Designing a minibinder against a Rap1a immunity protein domain

An arginine stands out from a helical surface otherwise rich in glycine, alanine and hydrophobic side chains. This is the binding site on the target, a Rap1a immunity protein domain-containing protein from Hyphomicrobiales. A 93-residue minibinder lays its strands across it.

Target sequence: MKTPVLSATSSLAAVLLLSCFGNLALAEEPTFAKLQGMCRNEADPLQYGYCIGFVEAIALRIAHENKNCTFLQDFIDSTNGNLAFPDLIGDLDPKEYSKDAFGAVEKFFYSKGCS

Starting binder: MKLEEKLKSFVEKILSKVKVPVIVVFAIGPEKYGMAAANIMSEKNRAAILLDGDEEVLLIIRNKKGKLLLKLTKPFDEISEEDIEKIAKAISS

The predicted pose of the binder on its target:
Amino acid sequence: MKTPVLSATSSLAAVLLLSCFGNLALAEEPTFAKLQGMCRNEADPLQYGYCIGFVEAIALRIAHENKNCTFLQDFIDSTNGNLAFPDLIGDLDPKEYSKDAFGAVEKFFYSKGCS
Amino acid sequence: MKLEEKLKSFVEKILSKVKVPVIVVFAIGPEKYGMAAANIMSEKNRAAILLDGDEEVLLIIRNKKGKLLLKLTKPFDEISEEDIEKIAKAISS
């Protein structure tokens, strides 16, 4: 209930940033433009990591639901993964996509034949 | 319990067994799309985790060169302690 700070256990760094999520009213979903900015911010591991996690989660769901989507199955099976997703998402024209980030990323993947 | 709370609990279990420093980022999907996602990053490795509205966990762990270290897809309520240990070991490797 109370979130005690881990006081004497193993690695103190293992709990970095965990408390940022748990008790906050979750932020509204980002706009697509905001997500794109995070995807272009390689120097900020929080924003870049958010981009990667957001996009990869949607990719994983769509690939799970559509086993015939070779574009995304290559992501799952590739030795190099899809480290290009931040660049791919960041380079899209936001005028061509829905305003919310989730719908925009879905549309992008659907445009690759993964509907 | 909401998907976000279940994901947080799952991540906390993983972190209790991780042996290296990590950054955790909760990539929050819209509530209307029925998913919650997190990314756990160590110096060498990155885990992407999704908990969807059917309460399935989808997880992929790669190193920074993109090599696949672990892939897991199973219902949330079927995640075992052994699964948690494998995930934490992969992140810590």
């Amino acid at each position: 209930m109370k979130t005690p700070v881990l006081s004497a256990t193993s690695s103190l760094a293992a709990v970095l940033l965990l408390s940022c999520f748990g008790n906050l009213a979750l932020a509204e979903e980002p706009t697509f433009a905001k997500l794109q900015g995070m995807c272009r911010n390689e120097a900020d591991p929080l924003q870049y990591g958010y981009c990667i996690g957001f996009v990869e989660a949607i990719a994983l769901r769509i690939a799970h639901e559509n086993k015939n989507c070779t574009f995304l199955q290559d992501f799952i099976d590739s030795t190099n993964g899809n480290l290009a997703f931040p660049d791919l998402i960041g380079d899209l024209d936001p005028k061509e996509y829905s305003k919310d980030a989730f719908g925009a990323v879905e549309k992008f993947f659907y445009s690759k034949g993964c509907s | 319990m909401k998907l976000e709370e279940k994901l947080k609990s799952f991540v906390e279990k993983i972190l209790s067994k991780v042996k290296v420093p990590v950054i955790v980022v909760f990539a929050i999907g819209p509530e209307k799309y029925g998913m919650a996602a997190a990314n756990i990053m160590s110096e060498k490795n990155r885990a992407a985790i999704l908990l969807d509205g059917d309460e399935e966990v989808l997880l992929i762990i790669r190193n920074k060169k993109g090599k696949l270290l672990l892939k897991l897809t199973k219902p949330f309520d079927e995640i075992s302690e052994e699964d948690i240990e494998k995930i934490a070991k992969a992140i810590s490797s």

All structures and outcomes here are computed, and none is measured. Each round makes substitutions in the baseline, the best binder so far.

1. In a word, the prediction for arginine 46 to tyrosine, on the binder's third strand, is neutral. Both side chains rest against target Ile52, and tyrosine adds contact and a hydrogen bond with target Glu56. That bond may only repay the cost of displacing water. Arginine stays.

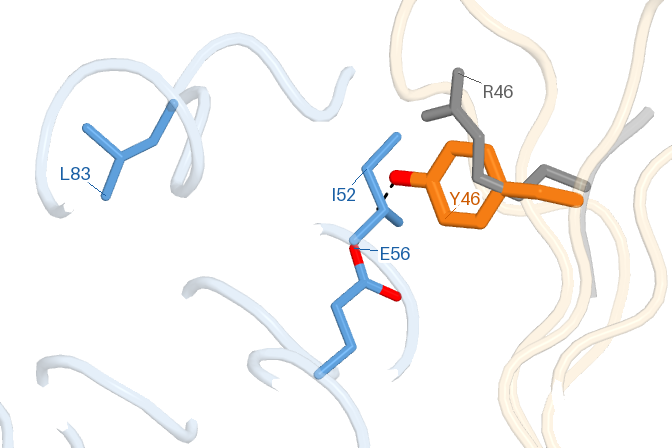
Arginine 46 (gray) to tyrosine (orange), with target Ile52, Glu56 and Leu83 in blue. Dashes in these pictures mark polar contacts in a single prediction; the discussion ignores those that don't recur across predictions.

2. Changing valine 20 to isoleucine and tyrosine 33 to methionine, both in binder loops, is expected to lower affinity. Val20 grazes target Ala14, while Tyr33 meets target Phe102 and makes a backbone hydrogen bond with Arg61. The variant has no reliable modelled placement, and neither substitution can be singled out. Both are dropped.

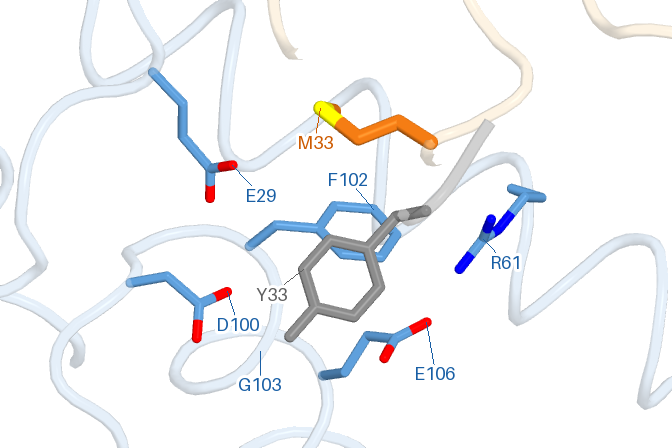
Tyrosine 33 to methionine, near target Arg61, Asp100 and Phe102.

3. Basically, glutamate 4 to proline with glutamate 56 to lysine pushes predicted binding downward. Binder Glu4, in the first helix, brushes target Leu26, and binder Glu56, on the fourth strand, hydrogen-bonds to target His64. Proline may disturb the helix, or lysine may forfeit that bond, but the new contacts are uncertain. Neither is kept.

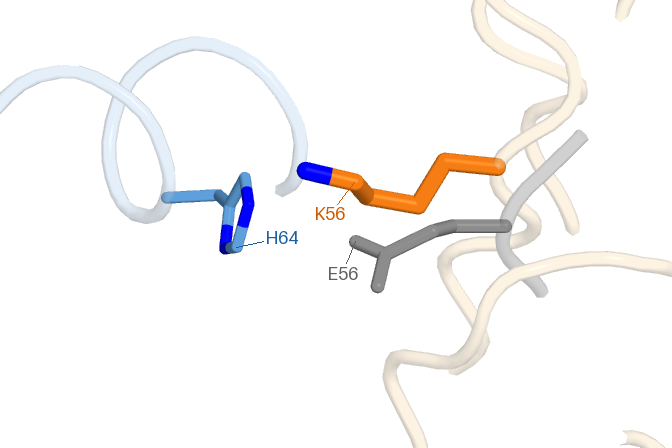
Glutamate 56 to lysine, beside target His64.

4. For phenylalanine 26 to tyrosine with leucine 50 to asparagine, the one-word forecast is worse. Binder Phe26, on the first strand, lies against target Phe21, and Leu50, on the third, against target Ala57 and Arg61. No dependable complex emerges, and the pair is discarded. Both substitutions add polarity to packing surfaces, so either could be responsible.

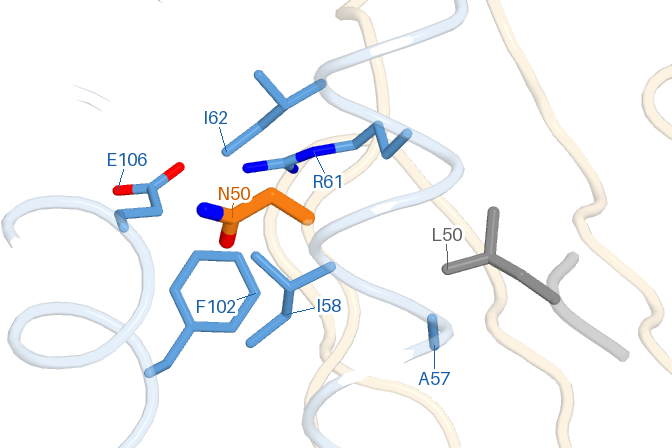
Leucine 50 to asparagine, overlaid on the baseline's pose, with target Ala57, Ile58 and Arg61.

5. Phenylalanine 26 to isoleucine in the binder is expected to weaken binding. The variant cannot be placed with confidence, but a branched aliphatic group plausibly replaces the ring poorly against target Phe21. Phenylalanine remains.

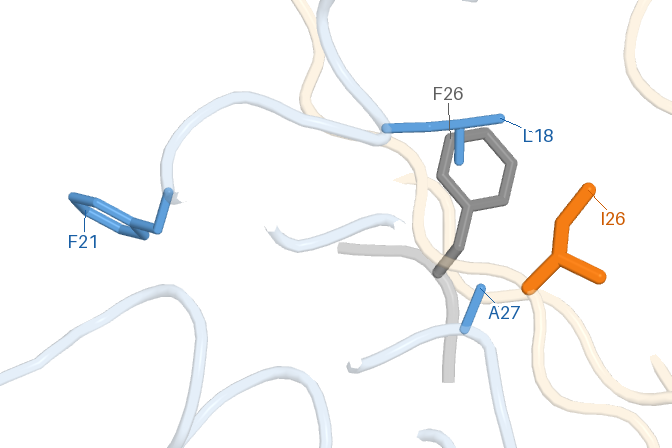
Phenylalanine 26 to isoleucine, with target Leu18, Phe21 and Ala27.

6. Put simply, leucine 58 to alanine sends modelled binding down. From the binder's fourth strand, leucine reaches target Leu60 and His64. Alanine's methyl group is probably too short to cover them, though the variant's position is unresolved. The baseline holds.

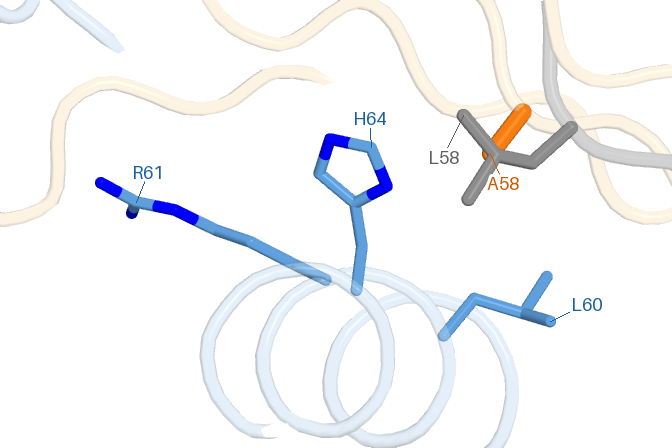
Leucine 58 to alanine, facing target Leu60, Arg61 and His64.

7. Summed up in a word, isoleucine 28 to alanine is predicted to be worse. This first-strand binder residue leans on target Leu26, and trimming it leaves no trustworthy bound arrangement. Lost hydrophobic surface is a likely cause, and isoleucine is retained.

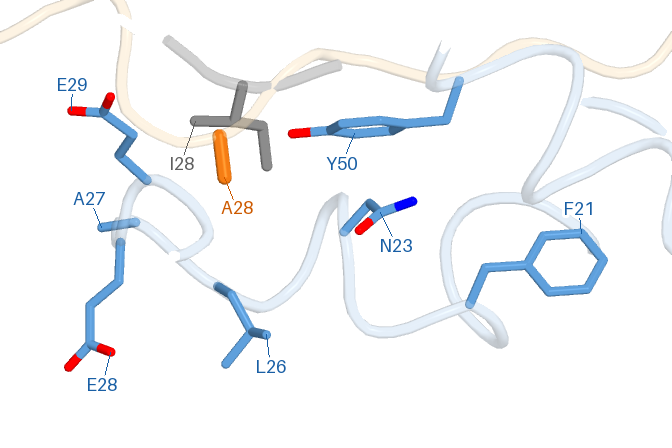
Isoleucine 28 to alanine, near target Leu26, Ala27 and Glu28.

8. Proline 21 to valine, in a binder loop, is expected to raise affinity. Proline only skims target Ala14, and valine only skims target Thr9, so the contacts do not explain the gain. Val21 enters the baseline.

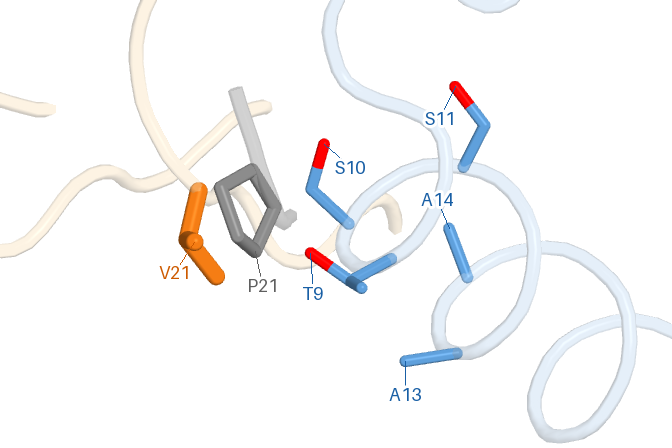
Proline 21 to valine, with target Thr9 and Ala14.

9. Together, valine 21 to proline and asparagine 39 to isoleucine push predicted binding upward. The restored Pro21 has no lasting target contact. On the binder's second strand, Asn39 hydrogen-bonds to the backbone of target Gly49, whereas Ile39 nestles against target Tyr50, Gly53 and Phe54. The binder shifts, bringing its Ile23 onto target Leu46 and its Ala48 onto target Ala57. This new baseline differs from the start only at position 39, so isoleucine earns the credit, probably by filling the hollow that glycine leaves beside the aromatic rings.

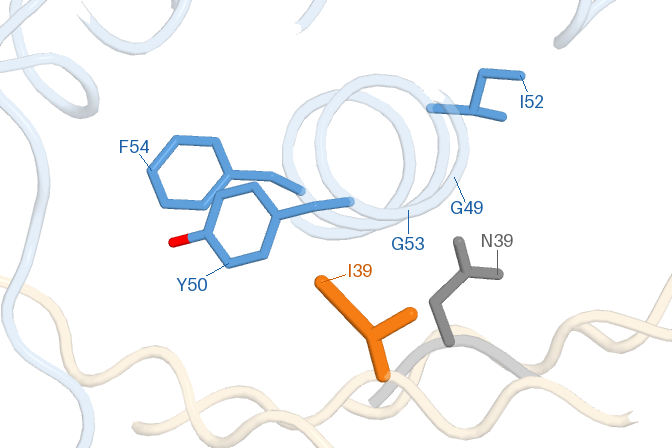
Asparagine 39 to isoleucine, with target Gly49, Tyr50, Gly53 and Phe54.

10. The short verdict on leucine 58 to tyrosine is far better predicted binding. Tyrosine keeps leucine's contacts with target Leu60 and His64 and also reaches Arg61. Its broad ring likely suits the flat faces of arginine and histidine. Elsewhere, binder Ala27 gains target Pro30 and Phe102, while binder Tyr33 leaves Phe102 and binder Glu56 loses its bond to His64. Tyr58 is carried forward.

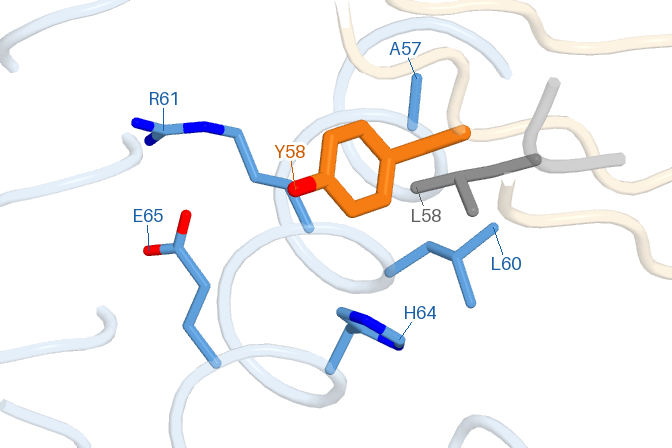
Leucine 58 to tyrosine, facing target Leu60, Arg61 and His64.

11. Isoleucine 23 to phenylalanine with lysine 71 to valine is expected to leave affinity about intact. On the binder's first strand, Phe23 keeps target Leu46 but loses Leu17. On the fifth, Val71 keeps target Leu60 but gives up a salt bridge to Asp77, while binder Thr73 gains Leu60. The bridge may be dispensable, or the effects may cancel. Neither substitution is adopted.

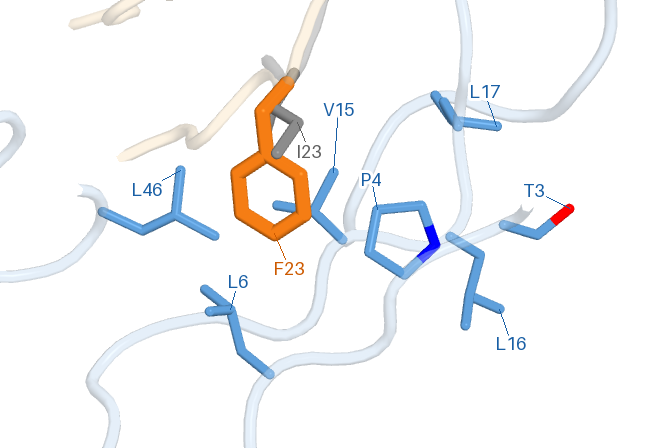
Isoleucine 23 to phenylalanine, near target Leu17 and Leu46.

12. Basically, phenylalanine 26 to tyrosine moves computed binding nowhere. Binder Phe26 now sits against target Ala25 and Ala27, whereas tyrosine just grazes target Asn23. This tolerance casts suspicion on Asn50 in round 4, although the baseline has changed since then. Phenylalanine stays.

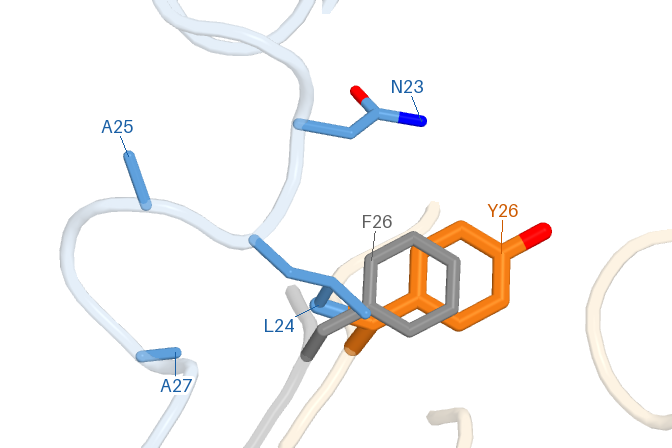
Phenylalanine 26 to tyrosine, with target Asn23, Ala25 and Ala27.

13. In a word, the forecast for isoleucine 28 to proline with proline 30 to serine is worse. Binder Ile28 touches target Ala27 and shares a backbone hydrogen bond with target Glu28. Pro28 meets Glu28 without that bond, while loop residue 30 trades target Asp100 for Glu29. Proline's rigid backbone and missing amide hydrogen could spoil the pairing, but serine may contribute too. Both are set aside.

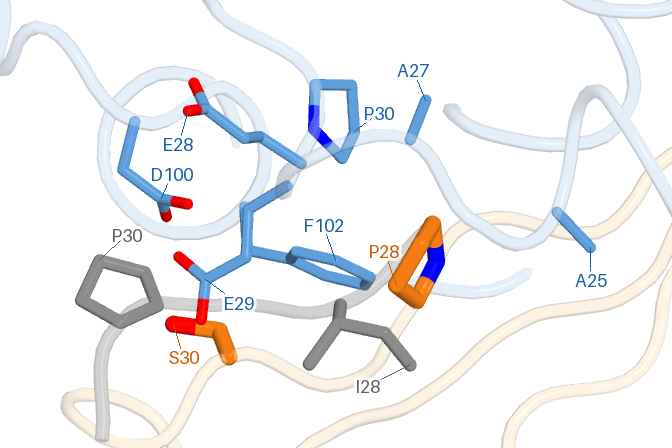
Isoleucine 28 to proline and proline 30 to serine, with target Glu28, Glu29 and Asp100.

14. Glycine 29 to leucine, in a binder loop, is expected to reduce affinity. Glycine scarcely meets target Glu29, Asp100 and Phe102. Leucine presses on target Phe54 and Phe102, but the binder shifts, and its Ala27 and Ala37 lose Phe102. The added bulk seems to displace existing packing, so glycine is kept.

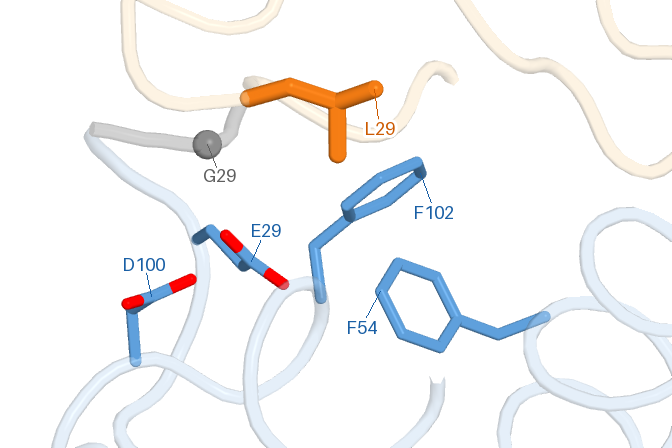
Glycine 29 to leucine, near target Phe54 and Phe102.

15. In essence, isoleucine 28 to phenylalanine leaves modelled binding level. Both residues contact target Ala27 and hold the backbone hydrogen bond to target Glu28. Given the alanine and proline results, a sizeable hydrophobic residue that permits backbone pairing appears sufficient. The baseline is unchanged.

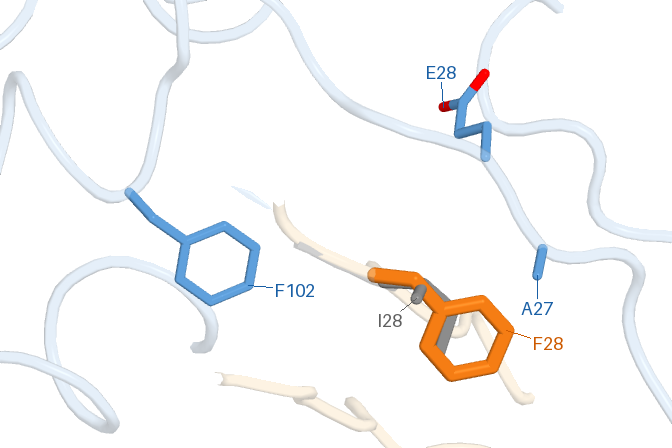
Isoleucine 28 to phenylalanine, with target Ala27, Glu28 and Phe102.

16. Briefly put, tyrosine 58 to histidine is predicted to be far worse. Both rings touch target Leu60, Arg61 and His64, so the contact partners alone do not explain the drop. The smaller, more polar histidine may cover this patch less effectively. Tyrosine remains.

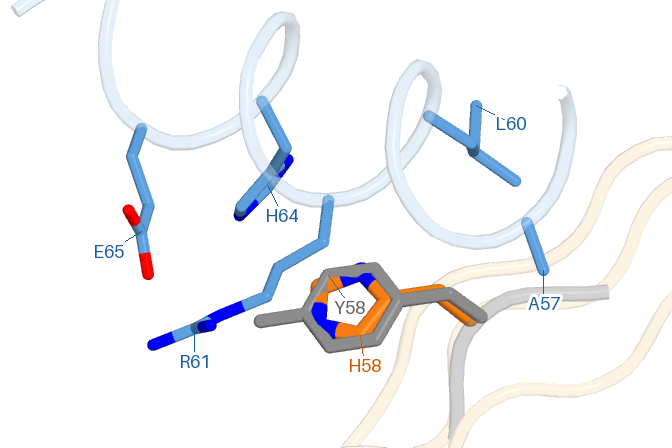
Tyrosine 58 to histidine, facing target Leu60, Arg61 and His64.

17. Tyrosine 33 to histidine in the binder is expected to leave affinity much the same. This loop tyrosine now only brushes target Asp100, while histidine hydrogen-bonds to it. Competition from water may again offset the bond, and the substitution is not adopted.

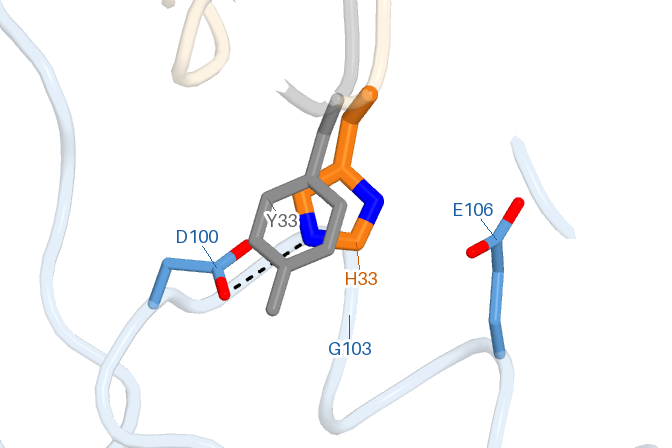
Tyrosine 33 to histidine, with target Asp100, Gly103 and Glu106.

The best design overall comes from round 10 and carries asparagine 39 to isoleucine and leucine 58 to tyrosine. Its interface is confidently modelled, and it is predicted to bind far better than the start.

Final binder: MKLEEKLKSFVEKILSKVKVPVIVVFAIGPEKYGMAAAIIMSEKNRAAILLDGDEEVYLIIRNKKGKLLLKLTKPFDEISEEDIEKIAKAISS

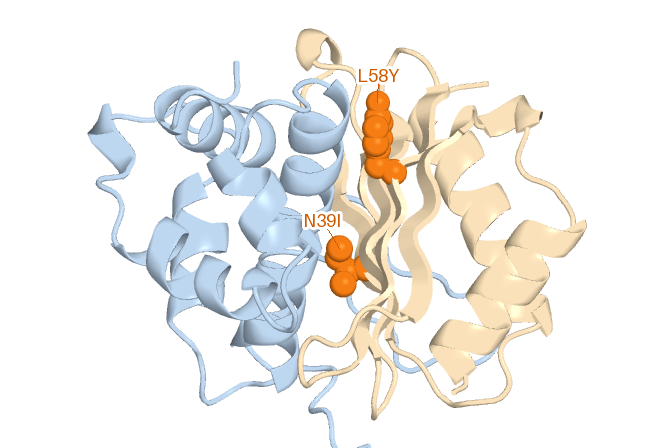
The final complex, with the target pale blue, the binder pale orange and the substituted side chains as orange spheres.

The predictions favor a binder that covers the target's helical face with well-fitted, largely nonpolar side chains. At binder position 58 they prefer tyrosine's large ring against target Leu60, Arg61 and His64. At position 39 they prefer a branched hydrophobe over target Tyr50 and Gly53. They also support a bulky hydrophobe at 28 whose backbone pairs with target Glu28, an aromatic ring at 26 and, less certainly, leucine at 50.

The substitutions to avoid are alanine or histidine at 58, alanine and probably proline at 28, and added bulk at 29, where glycine seems to let the binder settle on target Phe102. Extra hydrogen bonds from binder positions 33 and 46 bring no clear predicted gain.